User: The target is the damage-inducible protein DinB from Balneolaceae.

Target sequence: MDLKKLIAYDKWANERIFLALKKVDEPSIRKEAEKLFAHLLTAQAIWVNRIENKPPPNDLWPDLSLSEMELLIDQNKPKLQKLISQKDEITSYKNSKGEEYENSVEEVLLHLTIHGQHHRAQIAKLLRQSGVKPPATDLIFFLRQ

Starting binder: QVSRKQIRILMGQARAAEDPEVRRALLSLLRQAAYELFTSGANKADRKVIDEAMNLIRQLESE

Backbone model:
Amino acid sequence: MDLKKLIAYDKWANERIFLALKKVDEPSIRKEAEKLFAHLLTAQAIWVNRIENKPPPNDLWPDLSLSEMELLIDQNKPKLQKLISQKDEITSYKNSKGEEYENSVEEVLLHLTIHGQHHRAQIAKLLRQSGVKPPATDLIFFLRQ
Amino acid sequence: QVSRKQIRILMGQARAAEDPEVRRALLSLLRQAAYELFTSGANKADRKVIDEAMNLIRQLESE
Repeated sequence: MDLKKLIAYDKWANERIFLALKKVDEPSIRKEAEKLFAHLLTAQAIWVNRIENKPPPNDLWPDLSLSEMELLIDQNKPKLQKLISQKDEITSYKNSKGEEYENSVEEVLLHLTIHGQHHRAQIAKLLRQSGVKPPATDLIFFLRQ
Repeated sequence: QVSRKQIRILMGQARAAEDPEVRRALLSLLRQAAYELFTSGANKADRKVIDEAMNLIRQLESE
């Protein structure tokens, strides 16, 4: 499985989660699902900026509007796919405590696809609790297309 | 650094574009500019302009 296909999967799954998320009527469940989804998308933008040596967004758990979520869904994918050409390069960064870490760009891109799946599962559980049928977002469904 | 003024200029250009291919290219640039402004520490005024840009993109792509 190559990184290009995994990143394409990530956007495909996010699009489906986003459409379902917008159907949630229960305000507390809607807000919690939106917070998880915003975090998922923001983590991608943070890593893009880190790899590109730009200051990352400061808030890991922002309140995002639907338009801002849509913008991140649309633009994170081409940004992440562009980074595949740098997959063997090392990214040096600091966590919020100032501790230094190093990872290859490939490790970061793999992490983001797994991180996305983790939070989509949390959102799918919230969708079920709200009475919204979770979309079919297993990787194997994307691969059958 | 992308500014709110640059985004508004792109919005005006996209509204005025008659050629569908030119319009599509301008909407792509508008998305890229909005993303750069947003991920560079956007303040409340920036986020309002980004929302306006996203609304315009949705409007023009549905035509």

Expert: All structures and binding effects discussed here are computed estimates, and none has been tested by experiment.

User: The first step is A34L+Y35W, in the binder's second helix. A34 touches target L71, while Y35 lies against target L71, L72, Q75 and K79 and hydrogen-bonds to N76. What happens?

Expert: Predicted affinity increases, and this becomes the current lead. L34 stays on L71. W35 keeps Q75, K79 and the N76 bond, but trades the two leucines for target A45 and V48. Binder D51 also switches its hydrogen bond from target S67 to S65, close to the like-charged E68. The larger side chains may bury more nonpolar surface, though their contributions cannot be separated.

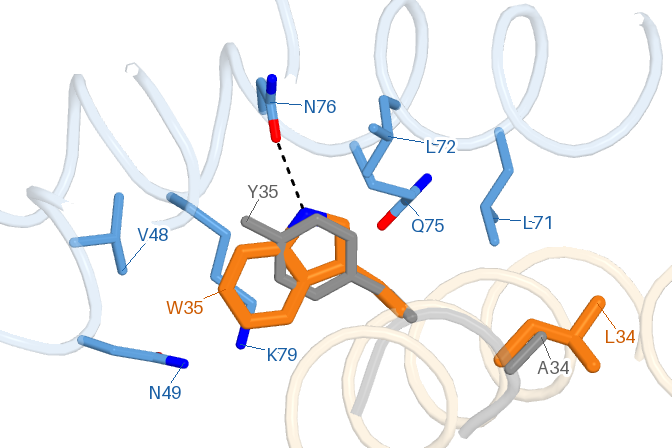
A34L+Y35W near target V48, L71, Q75, N76 and K79, with old side chains gray, new ones orange and target residues blue. These views use one predicted model apiece and draw its polar contacts as dashes; a bond that most other predictions lack is treated as absent in the text.

User: L34 rests on target L71. What does L34Y do?

Expert: It is predicted to impair binding severely, and no reliable bound arrangement emerges. Tyrosine's long, rigid ring may not fit where leucine does. The lead keeps L34.

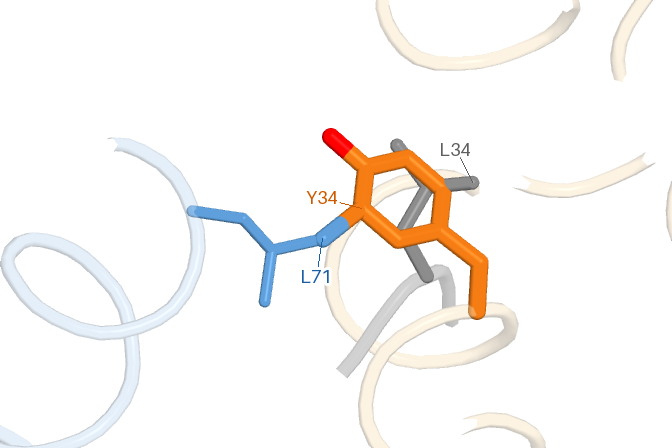
L34Y beside target L71.

User: Next is Q32E+D51N. Binder Q32 only grazes target Q75, and D51, in the third helix, bonds to target S65 near E68.

Expert: Predicted affinity is essentially unchanged, so neither replacement is kept. E32 brushes Q75 and K79, and N51 hydrogen-bonds to both S65 and E68. Removing a negative charge beside E68 looks helpful chemically, but the pair shows no net gain.

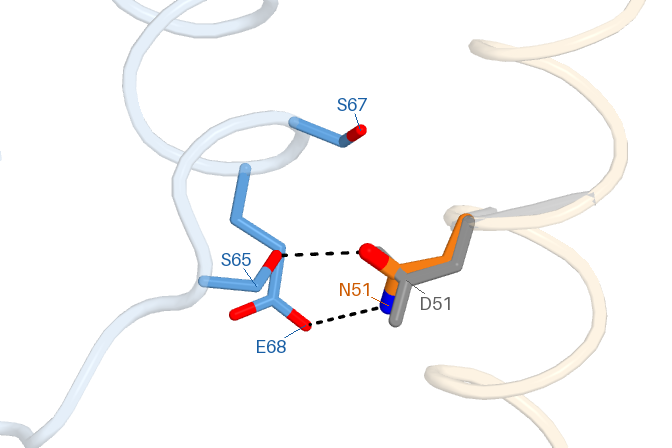
D51N with target S65, S67 and E68.

User: What about E36L+R47K+D51V? Binder E36 forms salt bridges with target K54 and K79. R47 forms one with target E68 and bonds to the D63 backbone, and D51 bonds to S65.

Expert: The modelled interaction gets weaker, and the lead stands. L36 has no lasting contact, K47 merely leans on E68, and V51 touches S67. Binder F38 also loses target E68, and T39 loses its backbone hydrogen bond with target N49. Stripping out so many polar links probably explains the decline, but no single replacement can be blamed.

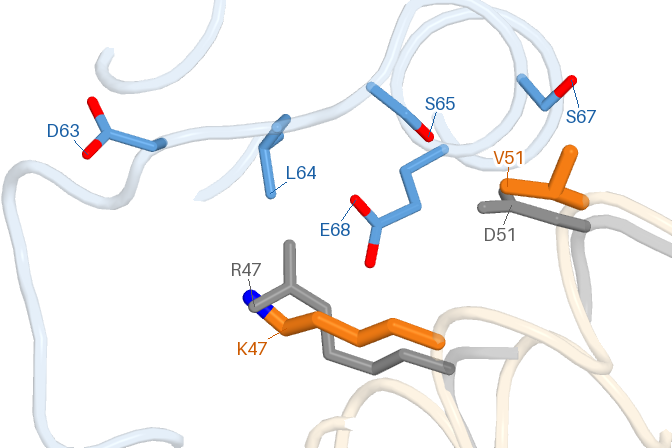
R47K+D51V near target D63, S65, S67 and E68.

User: And R47H alone, at the arginine that holds target D63 and E68?

Expert: This underperforms in silico and is dropped. H47 touches and hydrogen-bonds to E68, but the salt bridge and the D63 bond are gone, as is binder F38's contact with E68. Histidine is shorter and mostly uncharged, so it probably cannot do both of arginine's jobs.

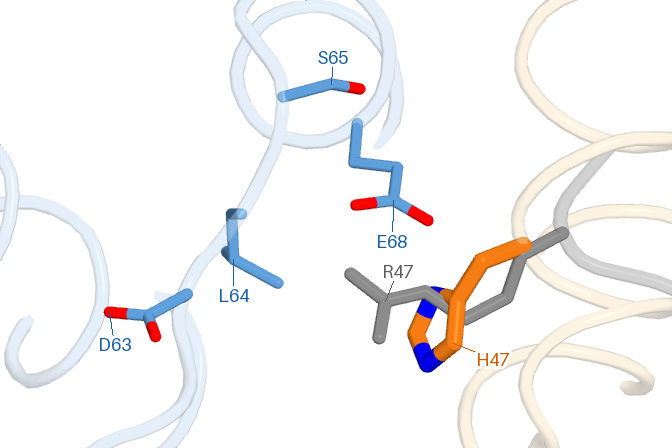
R47H near target D63 and E68.

User: The next step is A16G+F38L+T39I. A16, in the binder's first helix, has no regular target contact. In the second helix, F38 sits against target L64, E68 and L72, and T39 has the backbone bond with N49.

Expert: The combination is expected to enhance affinity and becomes the current lead. G16 remains out of contact, L38 keeps E68 and L72, and I39 nestles against target A45, P57 and L72. Binder R31 adds a contact with target L71, and D51 returns to S67, away from E68. Isoleucine covering a nonpolar patch is a plausible reason, although no replacement is isolated here.

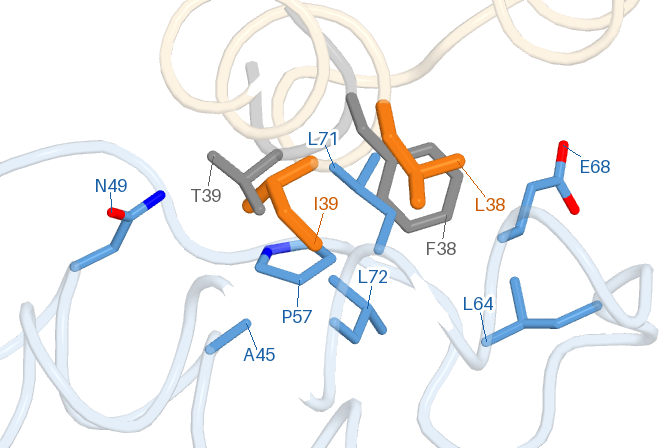
F38L+T39I among target A45, N49, P57, L64, E68 and L72.

User: How does L34S+R58M fare? L34 touches target L71, and R58, in the binder's third helix, bonds to target S67 and forms a salt bridge with E70.

Expert: Predicted affinity decreases, so both are discarded. S34 still reaches L71, but M58 makes no persistent contact, and binder M54 loses target E70. Serine offers a leucine little nonpolar surface, and methionine cannot pair with an acid, so either could contribute.

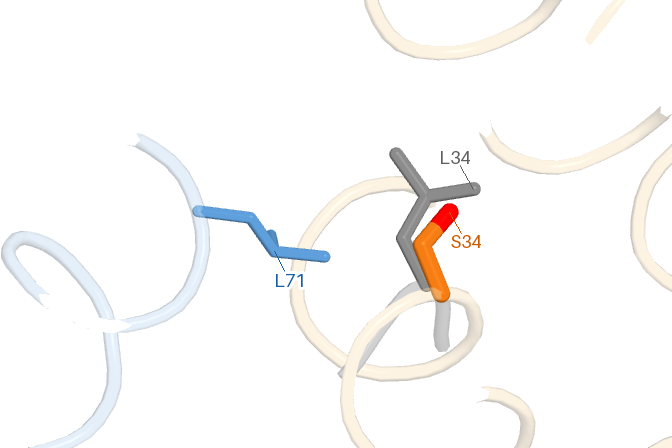
L34S next to target L71.

User: Consider R31E+W35Q. R31, in the second helix, touches target L71 and Q75 and pairs with D74. W35 contacts target A45, V48, Q75 and K79 and bonds to N76.

Expert: The modelled interaction gets much weaker, leaving the lead as it is. E31 keeps L71 and hydrogen-bonds to Q75, but puts a negative charge beside D74. Q35 touches L71, Q75 and K79 while giving up A45, V48 and N76, and binder E36 loses both salt bridges. Repulsion and the loss of the large ring probably add up.

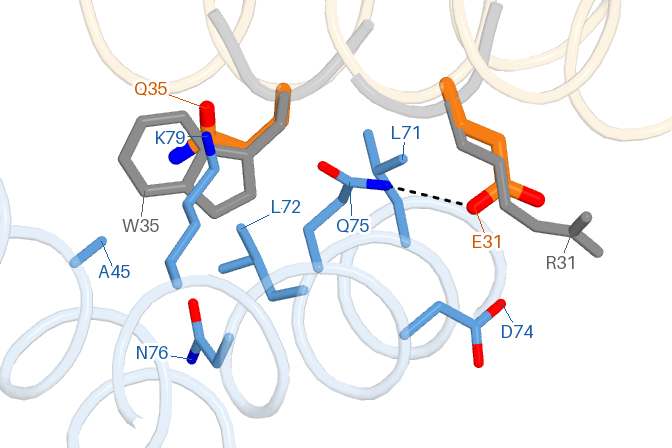
R31E+W35Q near target L71, D74, Q75, N76 and K79.

User: What of I39R+D51L+R58K? I39 lies against target A45, P57 and L72. D51 and R58 both bond to target S67, and R58 also pairs with E70.

Expert: These are expected to reduce affinity sharply and are not kept. The binder's placement is too uncertain to read contacts from. Arginine may be unwelcome on a nonpolar patch near target K54, and leucine cannot supply D51's hydrogen bond, but the cause is unresolved.

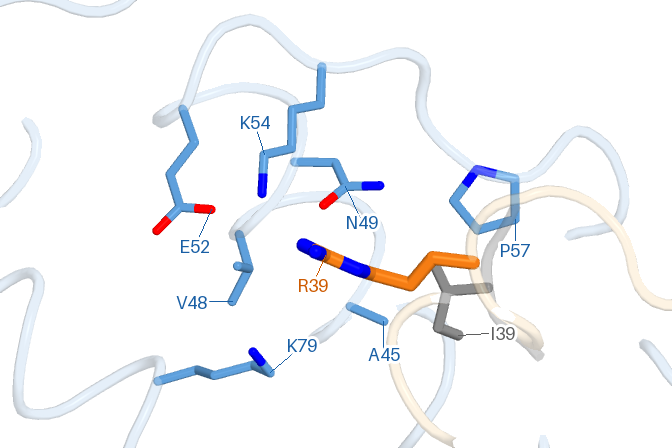
I39R, laid onto the earlier design's pose, near target A45, V48, K54 and P57.

User: S62, near the end of the binder's third helix, has no consistent target contact. Does S62A matter?

Expert: Predicted binding stays about level, and the lead retains serine. A62 makes no lasting contact either, which fits a position outside the interface.

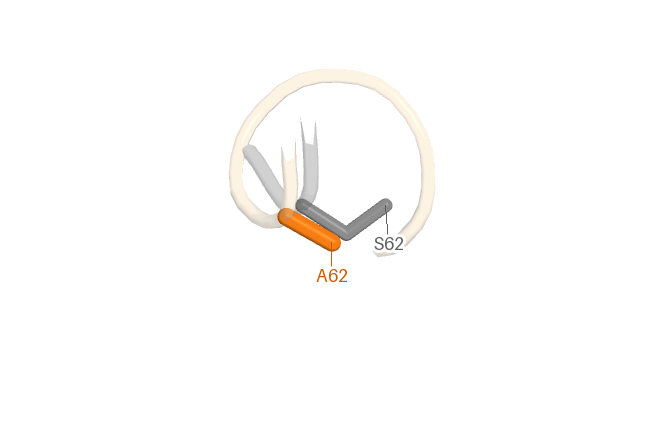
S62A, with no target residue close enough to be drawn.

User: Then L38A+R47Q. L38 touches target E68 and L72, and R47 has its D63 bond and E68 salt bridge.

Expert: The pair is predicted to impair binding and is set aside. A38 loses L72. Q47 hydrogen-bonds to both the D63 backbone and E68, but has no charge for a salt bridge. Binder Q32 gains a bond to target K79 and binder I50 touches E68, while R31 loses L71 and E36 loses both lysines. The new contacts apparently cannot make up for less nonpolar cover and fewer charge pairs.

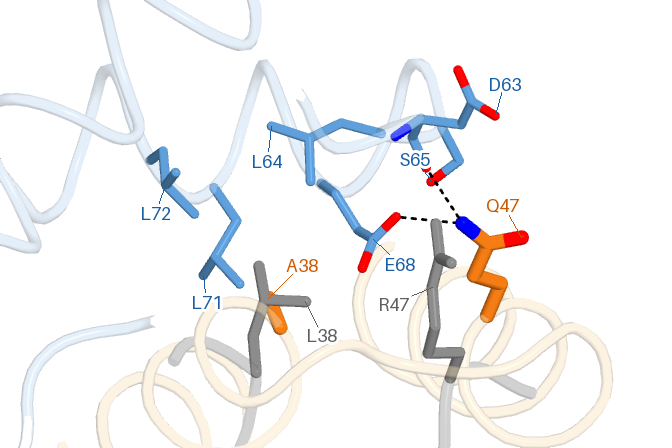
L38A+R47Q near target D63, E68 and L72.

User: What follows from R31A+I39K+R47E? R31 pairs with target D74 and touches L71 and Q75, I39 covers A45, P57 and L72, and R47 holds D63 and E68.

Expert: Predicted affinity decreases steeply, with no trustworthy model of the complex, so the lead is unchanged. The replacements remove D74's partner, put a charge at the nonpolar patch and would set an acid against E68. Any of these could be responsible.

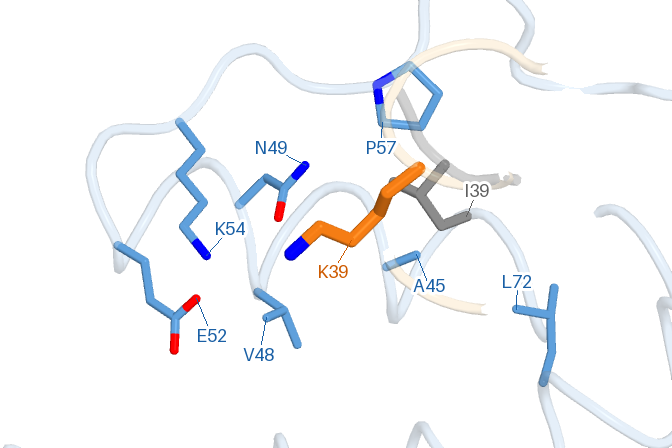
I39K, superimposed on the earlier design's pose, near target A45, K54, P57 and L72.

User: Now Q32E by itself, where the binder's glutamine only skims target Q75?

Expert: It outperforms in silico and becomes the current lead. E32 lightly touches Q75 and K79, and binder R31 now lies against target D74 as well as pairing with it. Attraction toward K79 may help, but no salt bridge appears there, so the contacts explain little. The earlier neutral result included D51N and came before A16G+F38L+T39I, either of which might account for the difference.

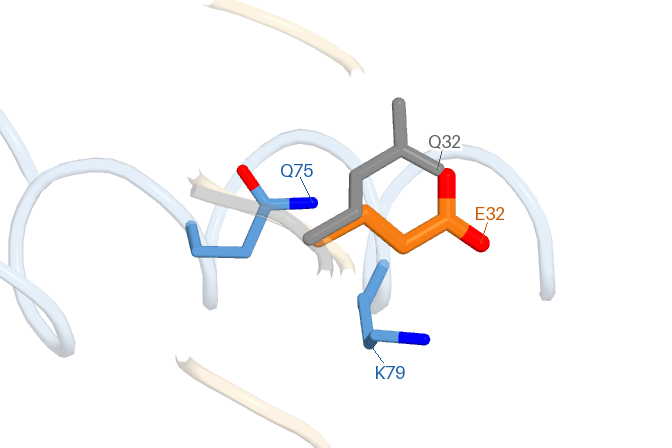
Q32E near target Q75 and K79.

User: How about R31V+E32D+W35Q? R31 contacts target L71 and pairs with D74, E32 brushes Q75 and K79, and W35 spans A45, V48, Q75, N76 and K79.

Expert: This underperforms badly in silico, yields no dependable binding geometry and is not adopted. Both variants that replace R31 and W35 together fall far behind, which suggests that at least one of them is an anchor. The effect of E32D cannot be separated out.

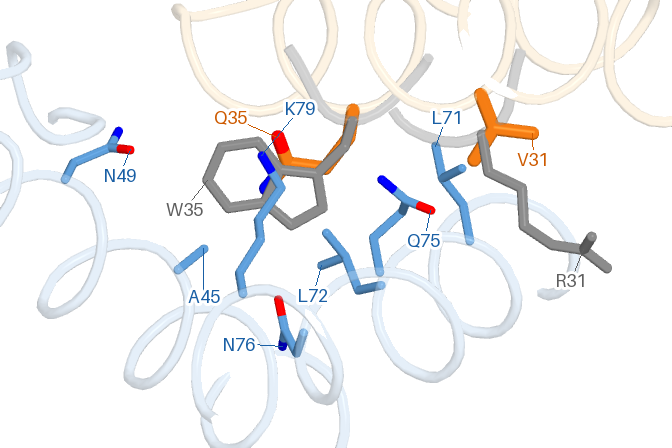
R31V+W35Q near target A45, L71, Q75, N76 and K79.

User: What does R31L do alone, given the arginine's contacts with target L71 and D74?

Expert: The modelled interaction weakens, so R31 stays. L31 touches only Q75, and binder E36 loses its salt bridge to target K79. Leucine supplies nonpolar bulk but no charge, which suggests that pairing with D74 matters.

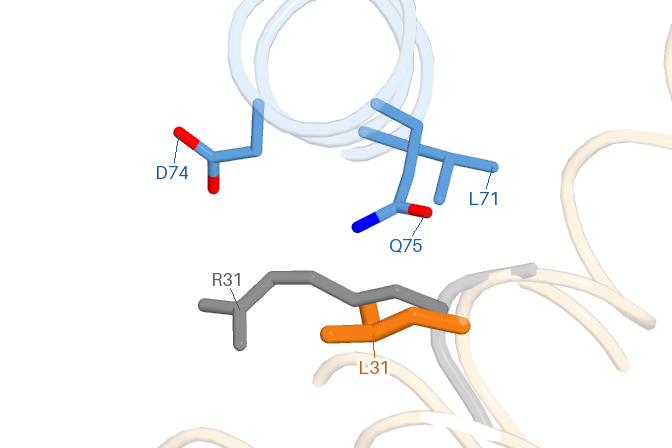
R31L near target L71, D74 and Q75.

User: And E36L alone, at the glutamate bridging target K54 and K79?

Expert: It is expected to reduce affinity, and the lead keeps E36. L36 finds no stable partner, and binder R31 lies less closely against D74, though their salt bridge survives. The two lysines appear to want an acid here, which may also explain part of the earlier decline with E36L+R47K+D51V.

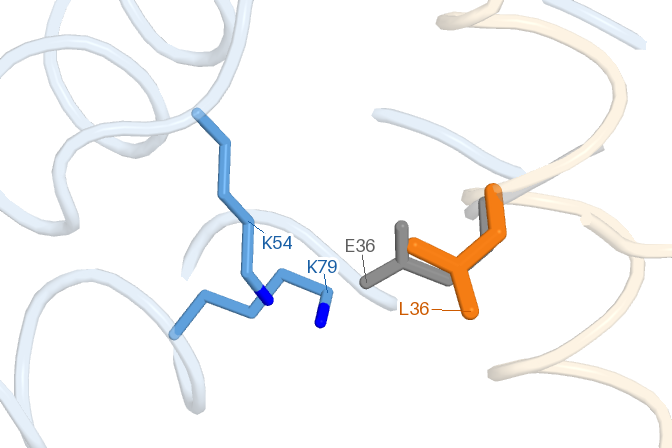
E36L with target K54 and K79.

User: Which design is best overall, and what does this target want from a binder?

Expert: The best carries A16G+Q32E+A34L+Y35W+F38L+T39I. Its predicted binding is far better than the starting design's, and its interface is modelled with confidence.

Final binder: QVSRKQIRILMGQARGAEDPEVRRALLSLLREALWELLISGANKADRKVIDEAMNLIRQLESE

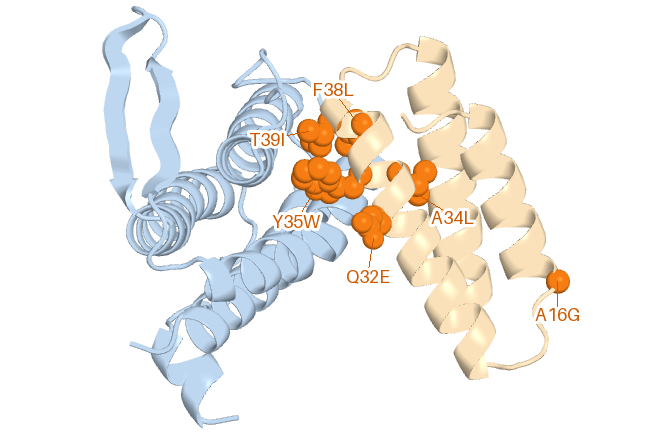
The whole final complex, with the target pale blue, the binder pale orange and side chains that differ from the start as orange spheres.

The predictions favor a nonpolar center on the binder's second helix. L34 meets target L71, W35 reaches A45 and V48 while bonding to N76, L38 covers L72, and I39 sits on A45, P57 and L72. These residues arrived in groups, so their individual worth is uncertain. In the third helix, M54 adds contact with target S67, E70 and L71, but is never varied.

Around that center, the predictions favor complementary charges. Single replacements support R31 facing target D74, E36 between K54 and K79, R47 at E68 and the D63 backbone, and E32 near K79. R58 pairing with target E70 and D51 bonding to S67 also look useful, on evidence from combined replacements only.

The models argue against tyrosine at binder position 34 and against giving up salt bridges for neutral side chains. With less certainty, they also disfavor glutamine at 35, small residues at 34 or 38, a positive charge at 39 and acids at 31 or 47.